Researcher: The target is an XRE family transcriptional regulator: MRENRNIYQSARELKGLTQEVAAERLDLSVESLGAYEQDRRRPPDSTVLRMAQLYDFPYLCYQHIQSGDLAGVMPEVNVKSLEHAAMRIVRLIGGFARNGQFDQLLQICEDGVIAEEERPAFDCITSELGEIVSAALELTYASKGAEK

The starting minibinder is: SSVLEELWEKNDNFIEAGKNGLKAFRDVSEASPGDRAEAFRKFRKAIREGKKAMNELEAALLKFGQ

Computed backbone of the complex, before any changes:
Amino acid sequence: MRENRNIYQSARELKGLTQEVAAERLDLSVESLGAYEQDRRRPPDSTVLRMAQLYDFPYLCYQHIQSGDLAGVMPEVNVKSLEHAAMRIVRLIGGFARNGQFDQLLQICEDGVIAEEERPAFDCITSELGEIVSAALELTYASKGAEK
Amino acid sequence: SSVLEELWEKNDNFIEAGKNGLKAFRDVSEASPGDRAEAFRKFRKAIREGKKAMNELEAALLKFGQ
């Protein structure tokens, strides 16, 4: 079952922040952030920029532009090609699996402590997982366009 | 198109598993000694769930590509 999550909610949840913490960090009321995440109001561009910075998810700015009035006058880059989005995910998943990165995460955390020399690898793997999830979000957006 | 519906379902499942996995990864890195066993148990669960969801999404993508 597909959840009713838009791009702003998805990006916040990817970062692991609650609405309360995110709203505080963005200098918004929880009501305003909720309205953005439920498509009741469209956030201003400056707010989306701050969201992208806070959530460490720069692709959010692209998604925001593609969901607005300018999408109709700008070429669709990743949105028109469901096949392109699917191929990106296949490539990212293949690389992640081939490098054994799930097993590497378990190994890094075996002692319940991330050694200082293992921190860069841990950060790299979690960044790559974040990239795969963001590609999956791109696929969700592309699928909405393909339904037309 | 049941193939597209399956793809969207597996994609949504993977996004959810990815969010849960990223949270569990952070919790392990921030765990105090008293919380370490629980954080590690959740991390293992998240890894297994993430791997399953990723495999299912890959399978759905291959069907879609045909």

Modeller: All structures and binding outcomes here are predicted rather than measured.

Researcher: Binder Phe64, in helix 2, rests against target Leu82 and Ala86. Is Phe64Leu predicted to weaken or strengthen the association?

Modeller: To weaken it, so the starting design remains the parent, the one each step builds on. No reliable pose emerges, but leucine may cover this patch less well than the ring.

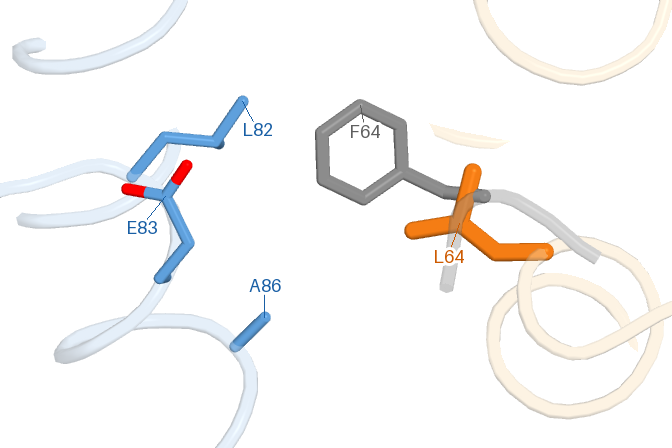
Phe64Leu, with the old side chain gray, the new one orange, and target Leu82, Glu83 and Ala86 blue. Throughout, dashed lines are the polar contacts of just the one model drawn; the discussion ignores those that don't recur across predictions.

Researcher: Binder Ile15, in helix 1, touches target Ala136 and Leu137. Would Ile15Val bind less well than the parent?

Modeller: Yes, less well, by prediction. The variant cannot be placed with confidence, so contacts offer no explanation.

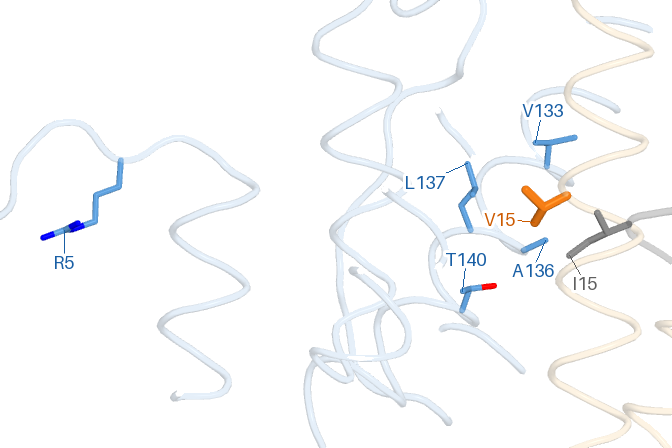
Ile15Val near target Ala136 and Leu137.

Researcher: Binder Trp8, in helix 1, lies against target Ser143. Does Trp8Met leave binding intact?

Modeller: Yes, and predicted binding improves greatly, making this the new parent. Methionine keeps target Ser143 and adds Leu139. A flexible nonpolar chain probably fits here better than a bulky, rigid ring.

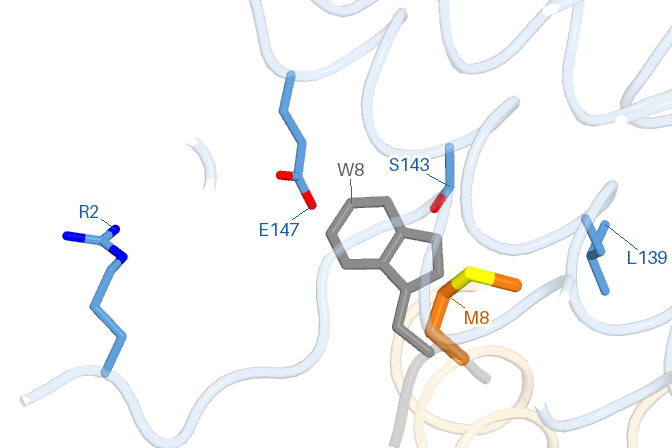
Trp8Met near target Leu139 and Ser143.

Researcher: Is Ile15Met, at the binder's contact with target Ala136 and Leu137, expected to enhance or reduce affinity?

Modeller: It is expected to reduce it sharply. With no trustworthy pose, the cause is unclear, but being nonpolar is evidently not enough here.

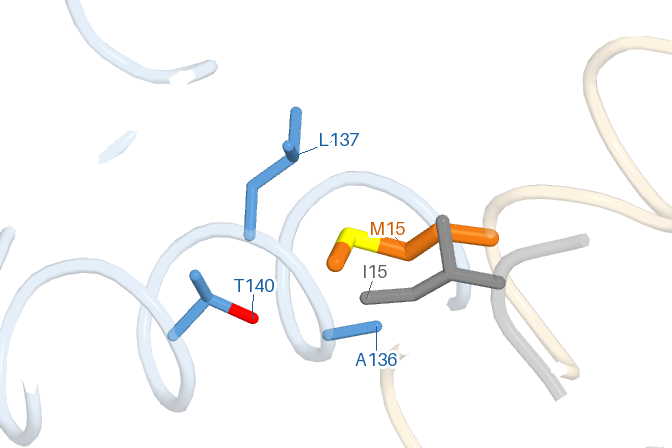
Ile15Met near target Ala136, Leu137 and Thr140.

Researcher: Binder Lys51, in helix 2, leans on target Phe102. Does Lys51Glu weaken or strengthen the modelled association?

Modeller: It weakens it. Glutamate still meets Phe102, while binder Phe25 gains target Cys109 and binder Arg48 forms a salt bridge with target Asp103. Those gains don't explain the decline; perhaps a negative charge is unwelcome near Phe102 and Asp103.

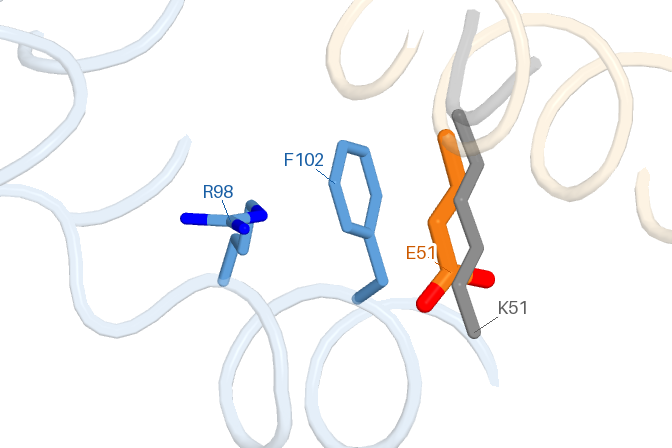
Lys51Glu near target Arg98 and Phe102.

Researcher: In this parent, binder Phe64 touches target Ala86. Would Phe64Glu bind less well?

Modeller: Yes, it is predicted to bind far less well. Glutamate holds no stable contact with the target, plausibly because a charged group suits this nonpolar spot poorly.

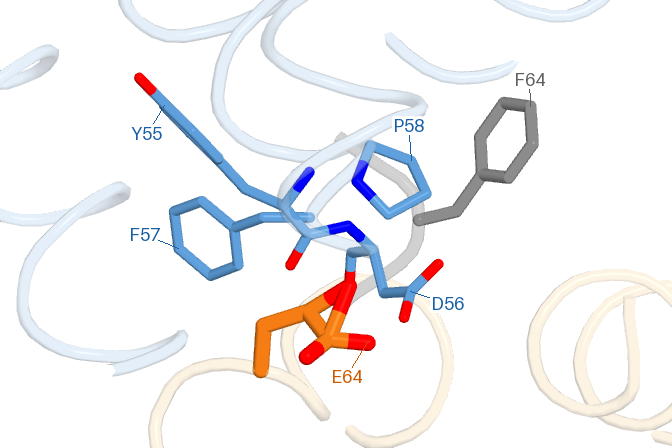
Phe64Glu, with the old binder overlaid on the new pose, near target Tyr55, Asp56, Phe57 and Pro58.

Researcher: Binder Gly65, near the end of helix 2, has no consistent target contact. Does Gly65Leu leave binding intact?

Modeller: Yes, and it improves computed binding, so it joins the parent. Leucine reaches target Ala86 and Met87, probably extending the hydrophobic interface. It also generally favors a helix more than glycine does.

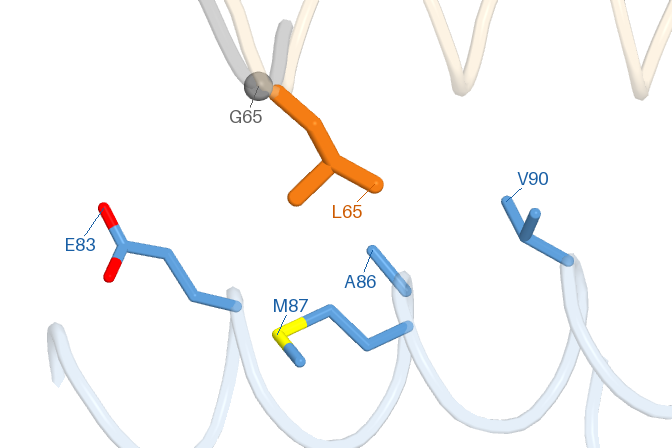
Gly65Leu near target Ala86 and Met87.

Researcher: Ile15Tyr puts a ring where the binder meets target Ala136 and Leu137. Is it expected to raise or lower affinity?

Modeller: Neither is expected, and the parent stays. Tyrosine touches target Leu14, Val133 and Leu137. Binder Lys19, Leu22 and Val28 pick up target Leu14, Val133 and Cys109 respectively, while binder Phe40 loses target Val113. The gains and losses may cancel.

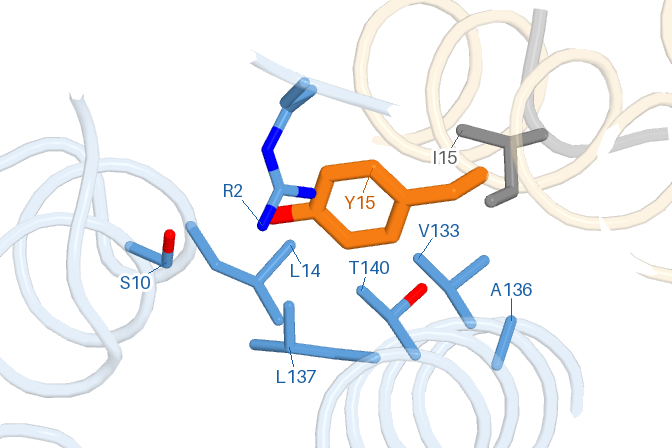
Ile15Tyr near target Leu14, Val133 and Leu137.

Researcher: Binder Phe14, in helix 1, nestles among target Leu129, Ile132, Val133 and Ala136. Does Phe14Met weaken or strengthen the association?

Modeller: It greatly weakens the predicted association. Methionine retains only Ile132, suggesting that the broad ring is needed to span this hydrophobic surface.

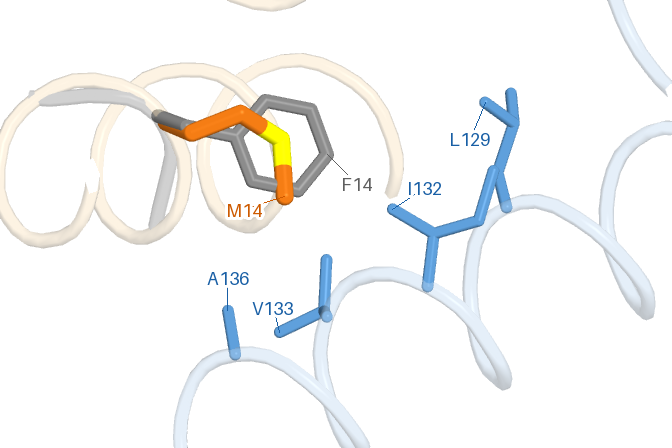
Phe14Met near target Leu129, Ile132, Val133 and Ala136.

Researcher: Would Ile15Gln, which makes the binder polar beside target Ala136 and Leu137, bind less well than the parent?

Modeller: Yes, less well, as modelled. Glutamine keeps both contacts and hydrogen-bonds to target Thr140 and the backbone of Ala136. Those bonds may not repay the cost of stripping water from its amide.

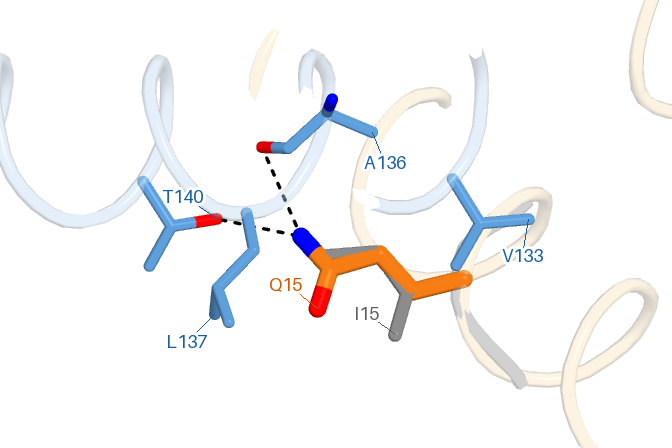
Ile15Gln near target Ala136, Leu137 and Thr140.

Researcher: Binder Phe25, in helix 1, contacts target Leu105, Phe122, Thr126 and Leu129. Does Phe25Ser leave binding intact?

Modeller: Yes, and predicted binding improves, so this mutation is carried forward. Serine keeps only Phe122, which binder Val28 now touches too. The contacts alone don't explain the gain, though the ring may have crowded the interface.

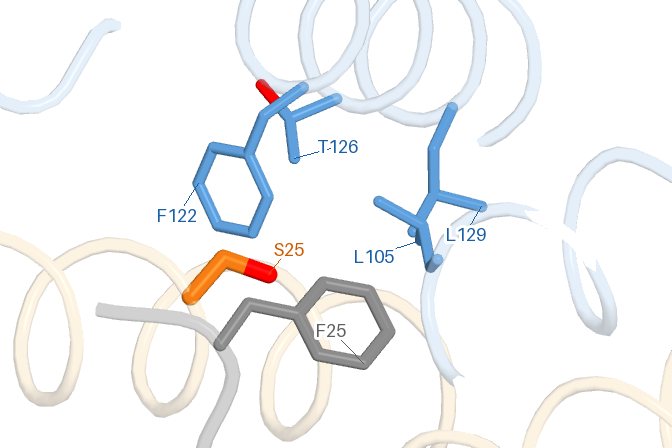
Phe25Ser near target Leu105, Phe122, Thr126 and Leu129.

Researcher: Binder Leu57, in helix 2, sits against target Ile93. Is Leu57Val expected to enhance or reduce affinity?

Modeller: It is expected to do neither, so leucine stays. The shorter valine only grazes Ile93, suggesting that close packing from this position matters little.

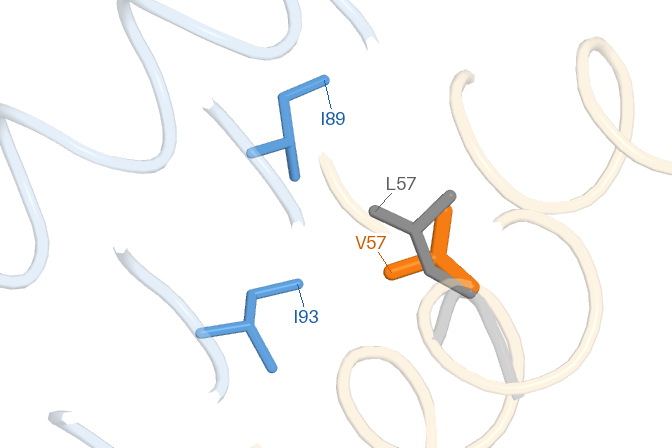
Leu57Val near target Ile89 and Ile93.

Researcher: Binder Glu16, in helix 1, lies near another negative charge, target Glu3. Does Glu16Trp weaken or strengthen the association?

Modeller: Neither, in the prediction, and it isn't kept. Tryptophan removes the like-charge pairing and rests on target Arg2. Contacts with this end of the target chain may contribute little.

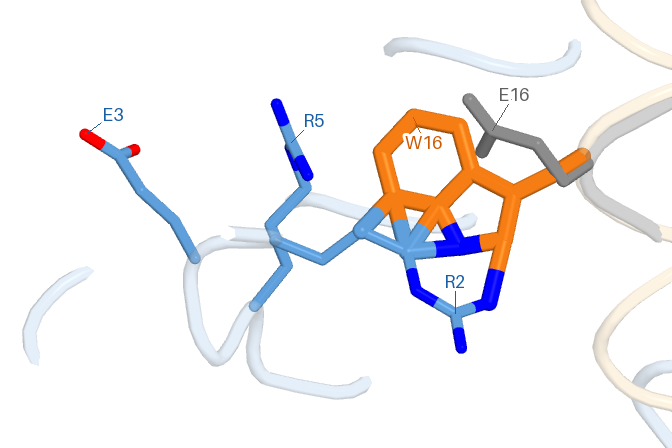
Glu16Trp near target Arg2 and Glu3.

Researcher: Binder Gly50, in helix 2, just brushes target Phe102. Would Gly50Ala bind less well than the parent?

Modeller: No, it is predicted to bind about as well, and the parent stands. Alanine settles against Phe102, but one methyl group probably buries too little surface to matter.

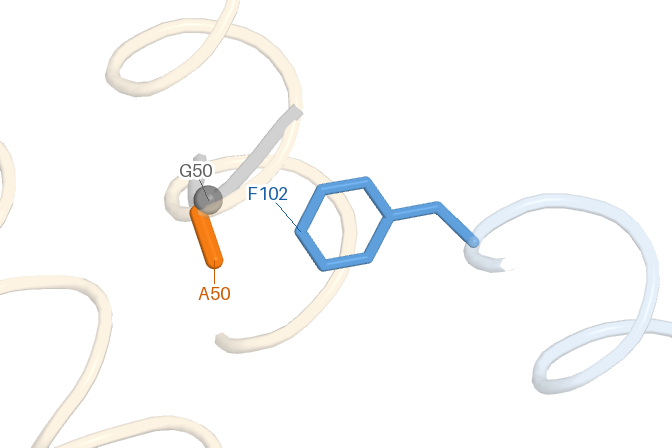
Gly50Ala near target Phe102.

Researcher: Binder Met54, in helix 2, sits among target Ile93, Phe96, Phe102 and Ile132. Does Met54Lys leave binding intact?

Modeller: No, it impairs modelled binding. Lysine keeps Ile93 and Phe102 but loses Phe96 and Ile132, and binder Phe14 loses target Leu129. A charged tip is probably hard to accommodate in this hydrophobic pocket.

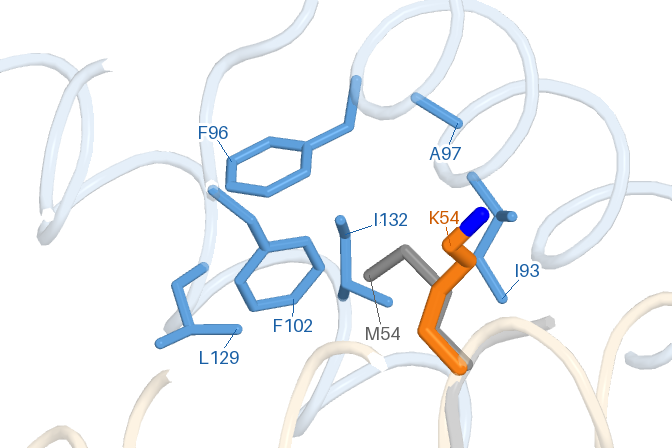
Met54Lys near target Ile93, Phe96, Phe102 and Ile132.

Researcher: Binder Arg26, in helix 1, makes only glancing contact with target Glu13. Is Arg26Lys expected to raise or lower affinity?

Modeller: Neither is expected, so arginine remains. Lysine has no lasting target contact, which suggests the original one was worth little.

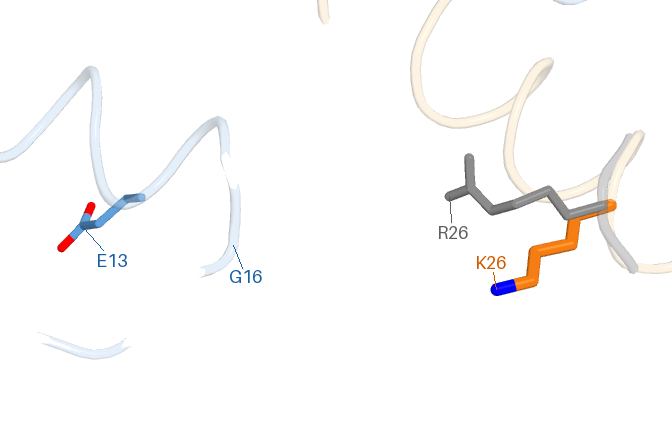
Arg26Lys near target Glu13 and Gly16.

Researcher: Ile15Ala trims the binder side chain lying on target Ala136 and Leu137. Does it weaken or strengthen the association?

Modeller: Neither, as computed, and isoleucine stays. Alanine only skims target Val133, Ala136 and Leu137, while binder Asp12 gains a hydrogen bond to target Thr140, which may compensate. Size alone cannot explain why alanine and tyrosine are tolerated while valine and methionine, in earlier parents, are not.

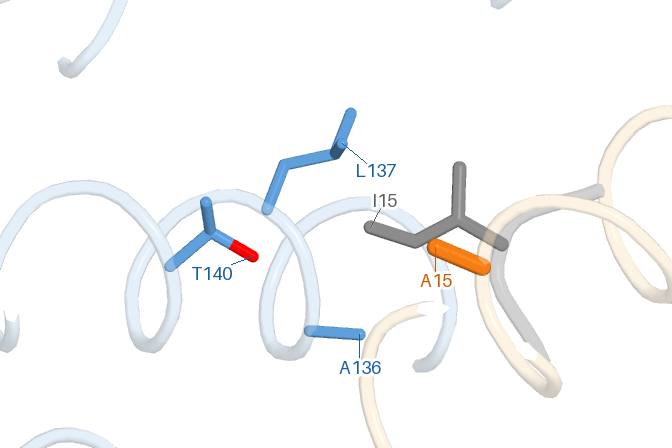
Ile15Ala near target Ala136, Leu137 and Thr140.

Researcher: Binder Glu58, in helix 2, lies along target Ile93. Would Glu58Arg bind less well than the parent?

Modeller: No, about as well by prediction, and it isn't adopted. Arginine also touches Ile93, so the contact probably depends on the side chain's hydrocarbon stem, whatever the charge.

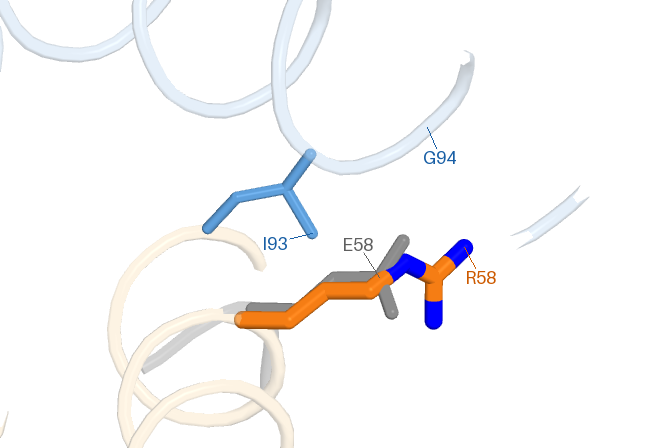
Glu58Arg near target Ile93 and Gly94.

Researcher: In the current parent, binder Lys51 touches target Phe102 and forms a salt bridge with target Asp103. Does Lys51Met leave binding intact?

Modeller: Yes, predicted binding is essentially untouched, and lysine stays. Methionine keeps Phe102 without the salt bridge. Read with the Lys51Glu step, this suggests that positive charge is dispensable here while negative charge is costly.

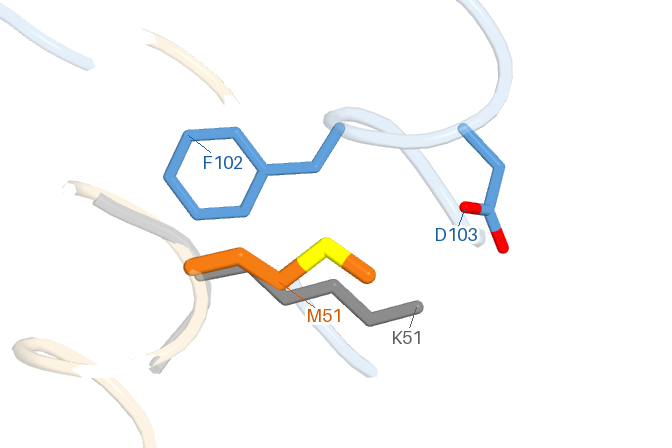
Lys51Met near target Phe102 and Asp103.

Researcher: Which design ranks best overall?

Modeller: Trp8Met+Phe25Ser+Gly65Leu, which has a confidently modelled interface and is predicted to bind far better than the start: SSVLEELMEKNDNFIEAGKNGLKASRDVSEASPGDRAEAFRKFRKAIREGKKAMNELEAALLKFLQ

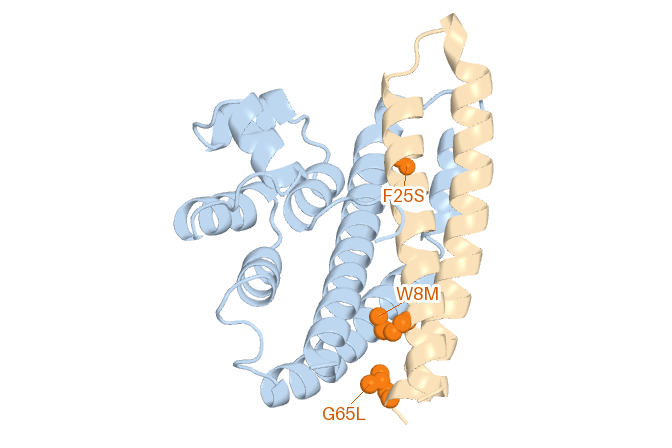
The final complex, with the target pale blue, the binder pale orange, and side chains that differ from the start as orange spheres.

Researcher: What does this target want from a binder?

Modeller: The predictions favor a largely hydrophobic face spread over both binder helices. They prefer phenylalanine at binder position 14, spanning target Leu129, Ile132, Val133 and Ala136, and methionine at 54, among target Ile93, Phe96, Phe102 and Ile132. Toward the binder's ends, they favor flexible Met8 beside target Leu139, and Phe64 with Leu65 around target Ala86. At binder position 25, facing target Phe122, small serine is preferred to phenylalanine despite touching less.

In the final model, binder Phe40, Phe43 and Ile47 also cover the target from Phe102 to Ile114, binder Leu61 meets target Ala86, Ile89 and Val90, and binder Asn11 hydrogen-bonds to target Ala136 and Thr140, though no step tests these positions.

The predictions argue against giving the binder methionine at 14, lysine at 54, glutamate at 51, or leucine or glutamate at 64. Position 15 follows no simple rule, and nothing tried there beats isoleucine. Binder positions 16, 26, 50, 57 and 58 accept the mutations tried, with no predicted gain.